The target is bacterial ribosome-binding factor A, a protein that helps the small ribosomal subunit mature. Its site spans an N-terminal helix, a neighboring stretch of beta sheet and a long, highly charged helix toward the C-terminus.

Target sequence: MKPIRLARIASQLREEISRIIQFDLKDPRIGSLTVLAVEPTEDLKECKVFVSIMGDEANQRTSLRGLEAARGKIQALLSTQIQLRETPILRFELDESQQRTQAIEEKIRAARAEDELAALEREKRGTPAETEPDSDDDLATS

The starting design is a helical minibinder of 66 residues: SEFIYLVLKFSYMFLRQYEYYKKNGVSPEEAYPYFIPYNGYLNRIKDPEKREIAKEYIYRLAKELE

Modelled complex:
């Protein structure tokens, strides 16, 4: 399968699965769940669905079990919404951030984002592509 | 700041999905148009100029991962 088609199908799957979980299951546990990413296999027979669930570990486990119990219903609804030969078998996985020092990484990333976003704002407003100080000095000298 | 928070959440979702794209030979240029429409954090940035800056930041981040 062409990579661009796989990306399009993955995007469609993420949207439709998110919509089904949020609106069609009517399960109060699901209201705190976000679909972060989907990973269909190239043959589209299986699809991993990574979710973020708000709450403590017990709430996350309960919600994940509810989601797994609803797999058949989710797959049936998905098959009516997409034009694939076969609906992939969904495998739900919790996206675990507590296995790593995510808070420290987020602080480092936040500092970088502030610098990069400020640089991008200057770049878009000033319209210089890649400005060296020499270029600005040349303009000032002239 | 709410702008920085939204950009970081958007970045996290993109990077998580991009791991899959990269494994399947999808370049950032190919992946980017299919990810942007489906990201609610980006749509919460009300200033259109800041929204475009956030999109550019994510595109450059994806290029860095190539």
């Amino acid at each position: 399968m062409k990579p661009i088609r796989l990306a399009r199908i993955a995007s469609q799957l993420r949207e439709e699965i998110s919509r089904i979980i949020q609106f069609d299951l009517k399960d109060p546990r699901i209201g705190s769940l976000t679909v972060l990413a989907v990973e269909p296999t190239e043959d589209l027979k299986e699809c991993k669905v990574f979710v973020s669930i708000m709450g403590d570990e017990a709430n996350q486990r309960t919600s994940l079990r509810g989601l797994e119990a609803a797999r058949g219903k989710i797959q049936a609804l998905l098959s009516t919404q997409i034009q694939l030969r076969e609906t992939p078998i969904l495998r739900f996985e919790l996206d675990e951030s507590q296995q790593r020092t995510q808070a420290i990484e987020e602080k480092i990333r936040a500092a970088r984002a502030e610098d990069e976003l400020a640089a991008l704002e200057r770049e878009k407003r000033g319209t210089p592509a890649e400005t060296e100080p020499d270029s600005d000095d040349d303009l000032a000298t002239s | 700041s709410e702008f920085i928070y939204l950009v970081l959440k958007f970045s996290y979702m993109f990077l998580r999905q991009y791991e899959y794209y990269k494994k399947n030979g999808v370049s950032p240029e190919e992946a980017y148009p299919y990810f942007i429409p489906y990201n609610g954090y980006l749509n919460r940035i009300k200033d259109p100029e800041k929204r475009e800056i956030a999109k550019e930041y994510i595109y450059r981040l994806a290029k860095e991962l190539e």

All structures and binding effects described here come from computation, not measurement.

At the start, the binder's first helix runs from target Leu117 on the long helix, across the sheet near Glu39, to Ala7 on the N-terminal helix. Its second helix also meets the target's N-terminal helix, and its fourth lies along the long one. Each design makes one mutation in the template, meaning the best binder so far.

Q: Is predicted binding to the target preserved, improved, or reduced following Tyr21Leu?

A: Improved, and this design becomes the template. In the binder's first helix, tyrosine rests against target Ala7, whereas leucine meets target Leu6. Binder Tyr20 gives up its own contact with Leu6, and binder Tyr34 picks up Ala7. A compact aliphatic side chain may fit this nonpolar patch better than a phenol ring.

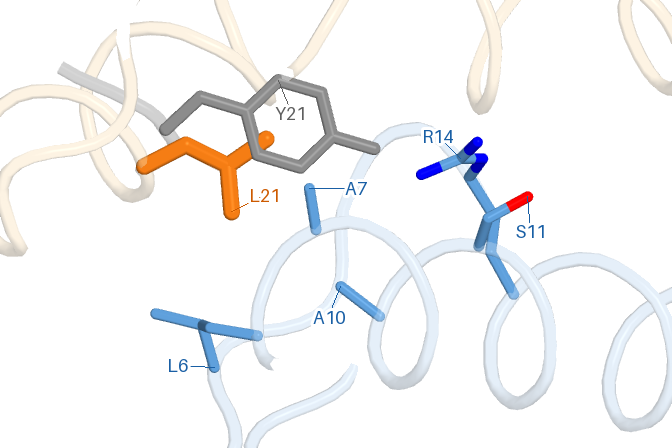
Tyr21Leu, with the old side chain in gray, the new one in orange, and target residues including Leu6, Ala7 and Ala10 in blue. In every panel, a dashed line is a polar contact in that particular model; the text counts only contacts that most of the models share.

Q: Suppose Leu21Ala is introduced into the binder. What happens to its binding?

A: It is predicted to weaken greatly, so Leu21 stays. Leucine reaches target Leu6, but with alanine the binder cannot be placed reliably. A lone methyl group is probably too short to cover the patch.

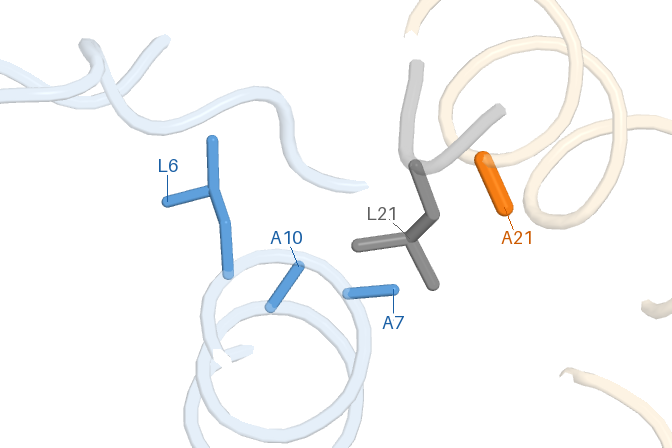
Leu21Ala beside target Leu6, Ala7 and Ala10.

Q: Would Gln17Met be considered an affinity-maturing change?

A: No, it sharply erodes predicted affinity. Gln17, in the first helix, lies against target Ala37 and hydrogen bonds to target Arg14 and the backbone of Val38. The methionine design has no dependable bound arrangement, plausibly because a thioether cannot replace the amide's hydrogen bonds.

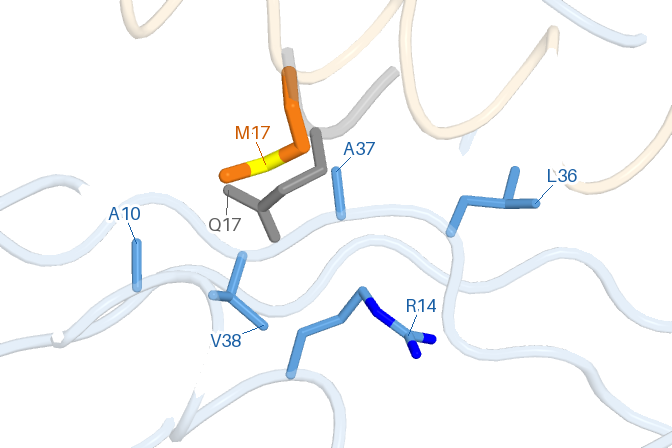
Gln17Met near target Arg14, Ala37 and Val38.

Q: Does Ala31Tyr preserve, improve, or reduce binding?

A: It improves predicted binding and joins Leu21 in the template. Alanine in the second helix only grazes target Ala7, and tyrosine brushes both Ala7 and Ser11. Elsewhere, binder Arg16, Val26 and Tyr38 gain contacts with target Ala37, Ala7 and Ser11, respectively, while binder Gln17 loses its hydrogen bond to target Arg14. The larger ring may help indirectly, by settling the surrounding interface.

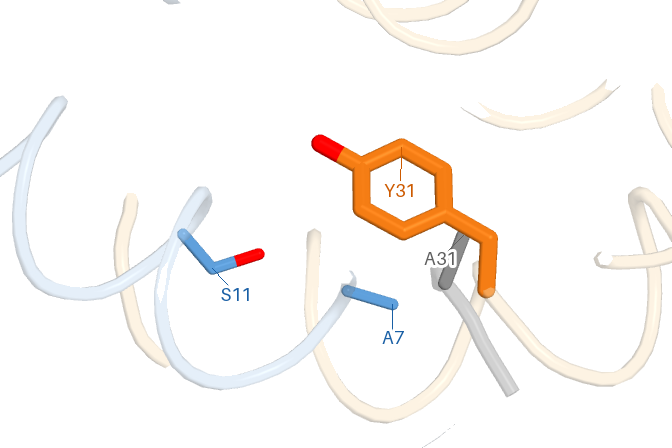
Ala31Tyr beside target Ala7 and Ser11.

Q: Suppose the binder carries Asn39Arg. How does binding respond?

A: It is expected to weaken severely, and Asn39 is kept. This loop residue sits at the fringe of target Arg14 and Glu15, and with arginine no convincing complex emerges. Such light contact does not explain the loss, though a small, neutral amide may support the loop's shape.

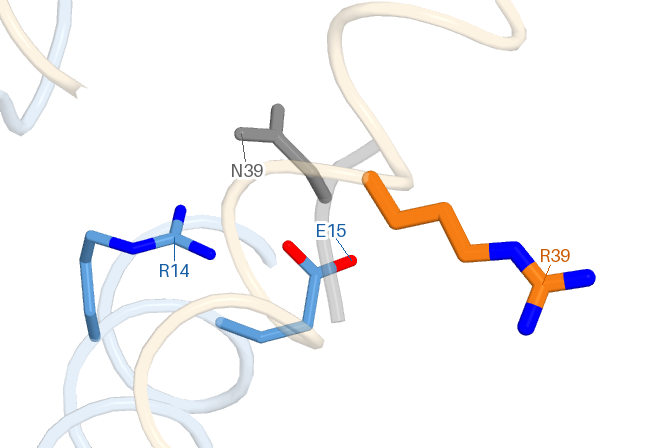
Asn39Arg, laid onto the template's pose, beside target Arg14 and Glu15.

Q: Would Tyr12Phe mature affinity?

A: No, computed affinity falls steeply. In the template, this first-helix tyrosine only skims target Gln102, Glu105 and Arg109, yet removing its hydroxyl leaves the binder's placement uncertain. Tyr12 hydrogen bonds to target Asp95 in the starting design, which suggests that a polar tip matters in these surroundings.

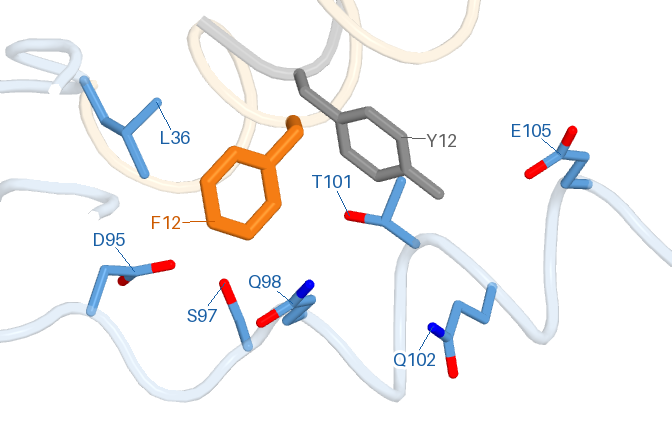
Tyr12Phe among target Leu36, Asp95, Ser97, Gln98 and Gln102.

Q: Is binding preserved, improved, or reduced following Phe35Val?

A: Greatly reduced in the prediction. Phenylalanine in the second helix lightly touches target Ser11 and Arg14, and valine keeps only the touch on Ser11. That small difference hardly accounts for the result. The ring may support the binder's own structure, and beta-branched valine is also a poor helix former.

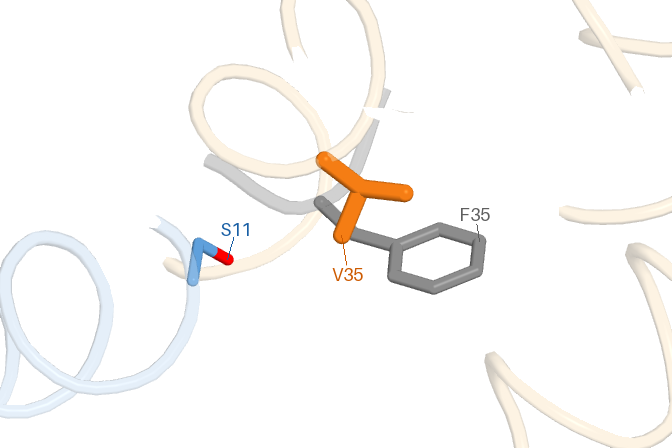
Phe35Val near target Ser11.

Q: Suppose Ile53His is introduced. What happens to binding?

A: It is predicted to become much weaker. Isoleucine in the fourth helix nestles against target Leu120 and Glu121, whereas histidine just reaches Ala119 and the binder shifts. Binder Leu8 trades target Arg109 for Ile108, and binder Tyr12 finds target Ile104. Meanwhile, binder Phe3 leaves target Leu117, and binder Glu49 loses its salt bridge to target Arg125. A polar ring seems unable to hold the long helix in register as isoleucine does.

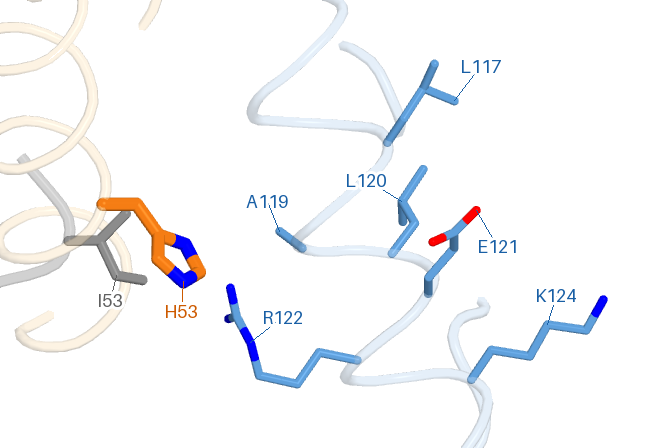
Ile53His near target Ala119, Leu120 and Glu121.

Q: Would Tyr38Asp count as an affinity-maturing change?

A: No, predicted affinity stays about flat, and the template keeps Tyr38. This loop tyrosine lies against target Ser11 and Gln12, with a backbone hydrogen bond to target Arg14. Aspartate instead puts a negative charge near target Glu15. Binder Arg16 loses target Ala37, but binder Leu8 and Lys9 gain target Ala113 and Thr34, respectively, which may offset the costs.

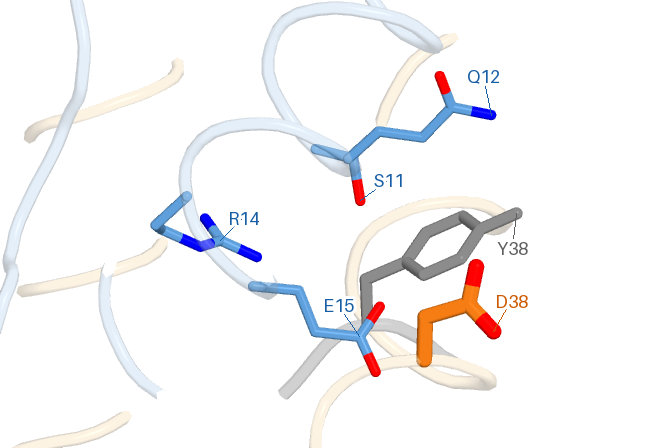
Tyr38Asp beside target Ser11, Gln12, Arg14 and Glu15.

Q: Does Asn39Glu leave binding preserved, improved, or reduced?

A: Modelled binding is sharply reduced. The loop asparagine's faint contact with target Arg14 and Glu15 gives way to an unreliable complex. Since arginine and glutamate both fare badly, the sign of the charge is unlikely to be the explanation. Asparagine's size or backbone preferences may matter more.

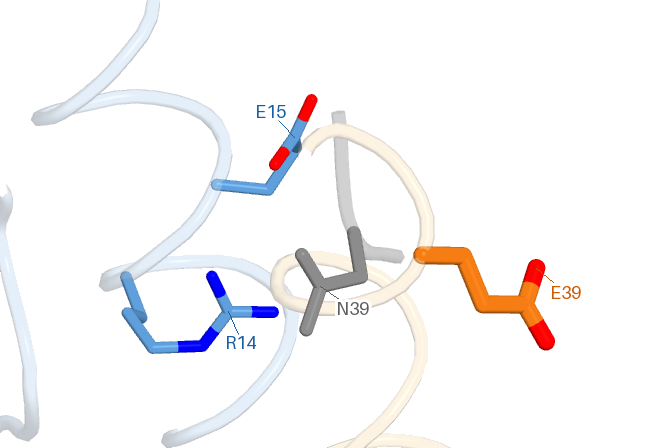
Asn39Glu, laid onto the template's pose, near target Arg14 and Glu15.

Q: Suppose the mutation is Tyr38Phe. What becomes of binding?

A: It is expected to weaken greatly. Tyrosine covers target Ser11 and Gln12, while the phenylalanine design finds no well-defined placement. Because aspartate is tolerated here, the ring itself appears dispensable. This loop position may instead need a polar group facing the polar surface of the target.

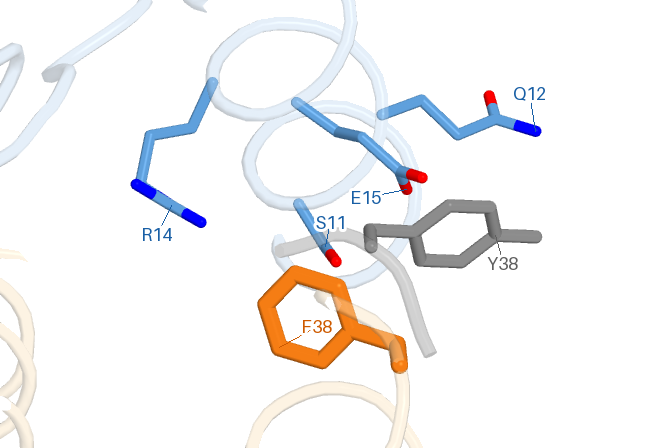
Tyr38Phe beside target Ser11, Gln12, Arg14 and Glu15.

Q: Would Arg16Glu be considered affinity-maturing?

A: No, it erodes computed affinity severely. From the first helix, arginine lies over target Ala37 and Phe50 and forms salt bridges with Glu39 and Asp95. Glutamate yields no trustworthy complex, most likely because it turns attraction to this acidic patch into repulsion.

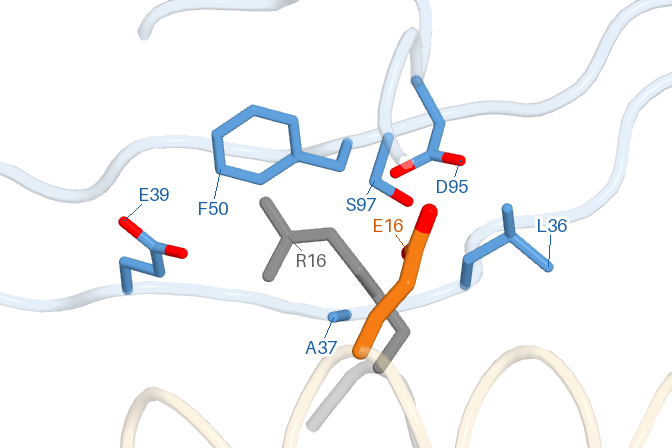
Arg16Glu, laid onto the template's pose, near target Ala37, Glu39, Phe50 and Asp95.

Q: Is binding preserved, improved, or reduced following Tyr12Asp?

A: Predicted binding is reduced by a wide margin. Aspartate replaces tyrosine's glancing contacts with a salt bridge to target Arg109, but binder Arg16 comes off target Phe50 and binder Tyr38 comes off target Ser11. Taken with the phenylalanine result, this suggests that position 12 needs both the ring and its hydroxyl.

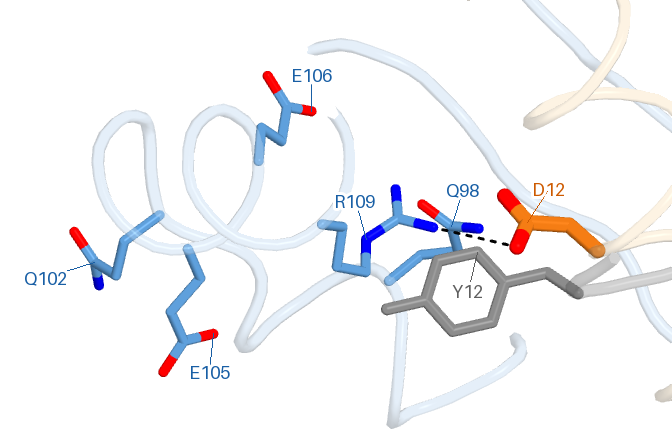
Tyr12Asp near target Gln102, Glu105 and Arg109.

Q: Suppose Phe35Met is introduced into the binder. What happens to its binding?

A: It is predicted to weaken. Methionine has no lasting contact with the target, where phenylalanine brushes Ser11 and Arg14, and binder Tyr38 no longer rests on target Ser11. The loss is milder than with valine, perhaps because methionine replaces more of the ring's bulk.

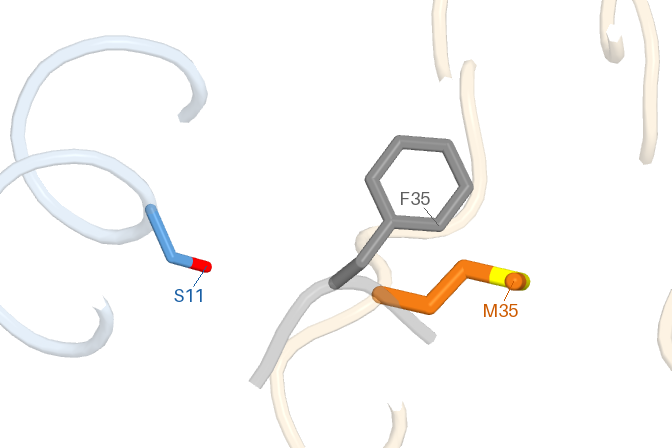
Phe35Met near target Ser11.

Q: Would Tyr34Arg mature affinity?

A: No, it erodes predicted affinity. Tyrosine in the second helix sits against target Ile4 and Arg8, with a backbone hydrogen bond to target Ser11. Arginine keeps all of these and adds target Ala7, so the contacts alone do not explain the decline. A positive charge beside target Arg8 is one possible cost.

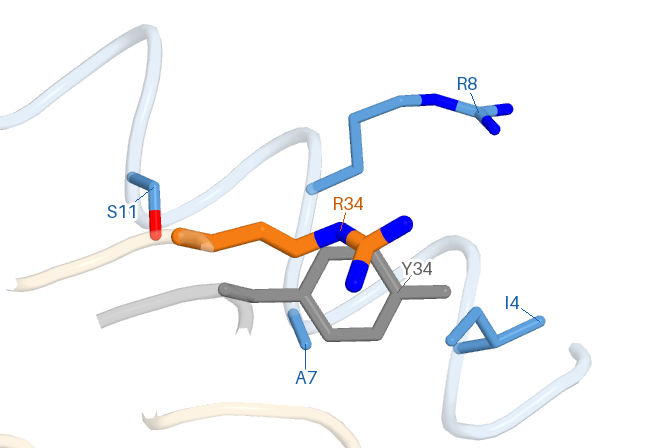
Tyr34Arg beside target Ile4, Ala7, Arg8 and Ser11.

Q: Does Val7Leu preserve, improve, or reduce binding?

A: It greatly reduces modelled binding. Valine in the first helix meets target Leu117, but leucine finds no stable partner and the binder moves. Binder Phe3, Ile4 and Leu8 lose target Leu117, Glu114 and Arg109, respectively, while binder Tyr12 gains target Ile104. The fit against the long helix may be too snug for a larger side chain.

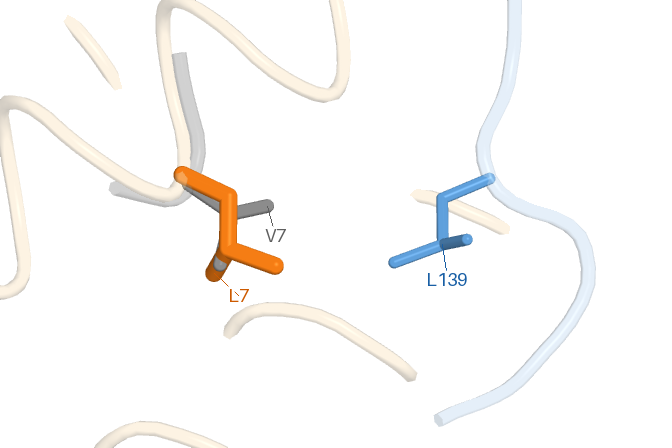
Val7Leu, with the old binder laid onto the new pose, near target Leu139.

Q: Suppose the binder takes on Pro37Asn. How does binding respond?

A: It is predicted to improve greatly, and this design becomes the template. Neither residue at this second-helix position holds a contact with the target. The gains appear in the first helix, where binder Ile4 and Leu8 meet target Ala113 and binder Lys9 meets target Thr34. Proline restricts the backbone and lacks an amide hydrogen, so replacing it may let the binder seat itself better.

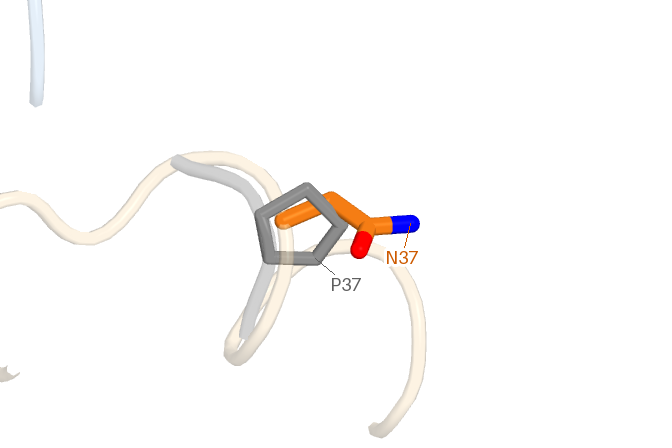
Pro37Asn, with no target residue close enough to be drawn.

Q: Would Tyr57Trp be considered an affinity-maturing change?

A: No, computed affinity is about level, and Tyr57 stays. In the fourth helix, tyrosine hydrogen bonds to target Glu116 and lies across Glu116, Leu117 and Leu120. Tryptophan gives up that bond and Leu120 but reaches target Ala113, apparently an even trade.

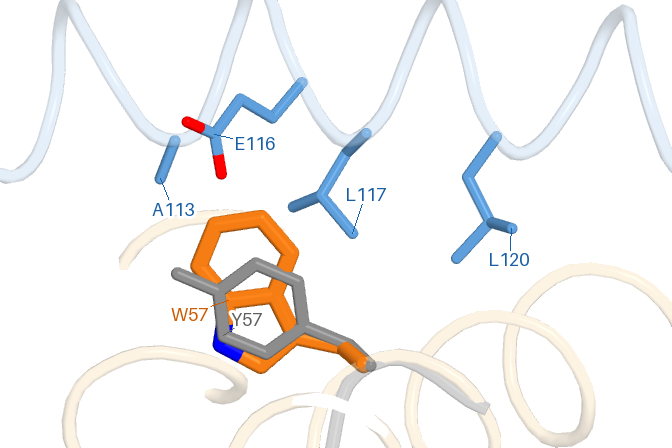
Tyr57Trp beside target Ala113, Glu116, Leu117 and Leu120.

The best design overall carries Tyr21Leu, Ala31Tyr and Pro37Asn. It is predicted to bind far better than the starting design, and its interface is modelled with confidence.

Final sequence: SEFIYLVLKFSYMFLRQYEYLKKNGVSPEEYYPYFINYNGYLNRIKDPEKREIAKEYIYRLAKELE

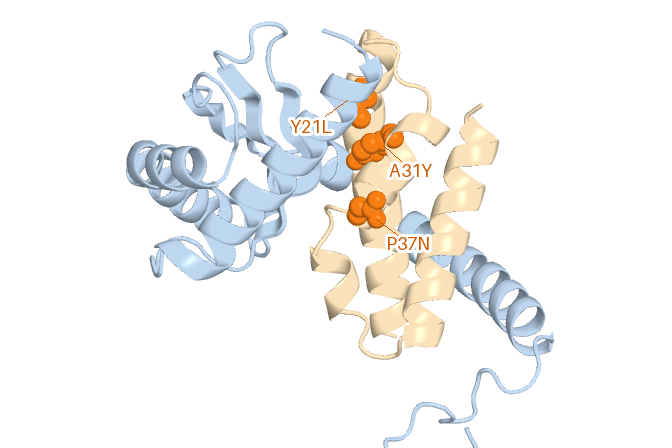
The whole final complex, with the target in pale blue, the binder in pale orange, and binder Leu21, Tyr31 and Asn37 as orange spheres.

At the target's sheet, the predictions favor specific polar chemistry. Binder Arg16 supplies a positive charge for target Glu39 and Asp95, and binder Gln17 offers an amide to the backbone of target Val38. Binder Tyr12 is best left with both ring and hydroxyl, and in the final model it hydrogen bonds to target Asp95 and Ser97.

Along the target's N-terminal helix, they favor leucine at binder position 21 against target Leu6 and Ala7, aromatic residues at binder positions 31, 34 and 35, and a side chain with a polar end at 38. Along the long helix, they favor closely fitted Val7 and Ile53 from the binder against target Leu117 and Leu120, with either tyrosine or tryptophan at binder position 57. Asparagine is preferred at binder positions 37 and 39, despite making little or no direct contact.

The changes that the predictions disfavor in the binder are reversing the charge at 16, removing the polar groups at 12, 17 or 38, shrinking 21 or 35, enlarging 7, placing histidine at 53, and introducing the tested charges at 12, 34 or 39.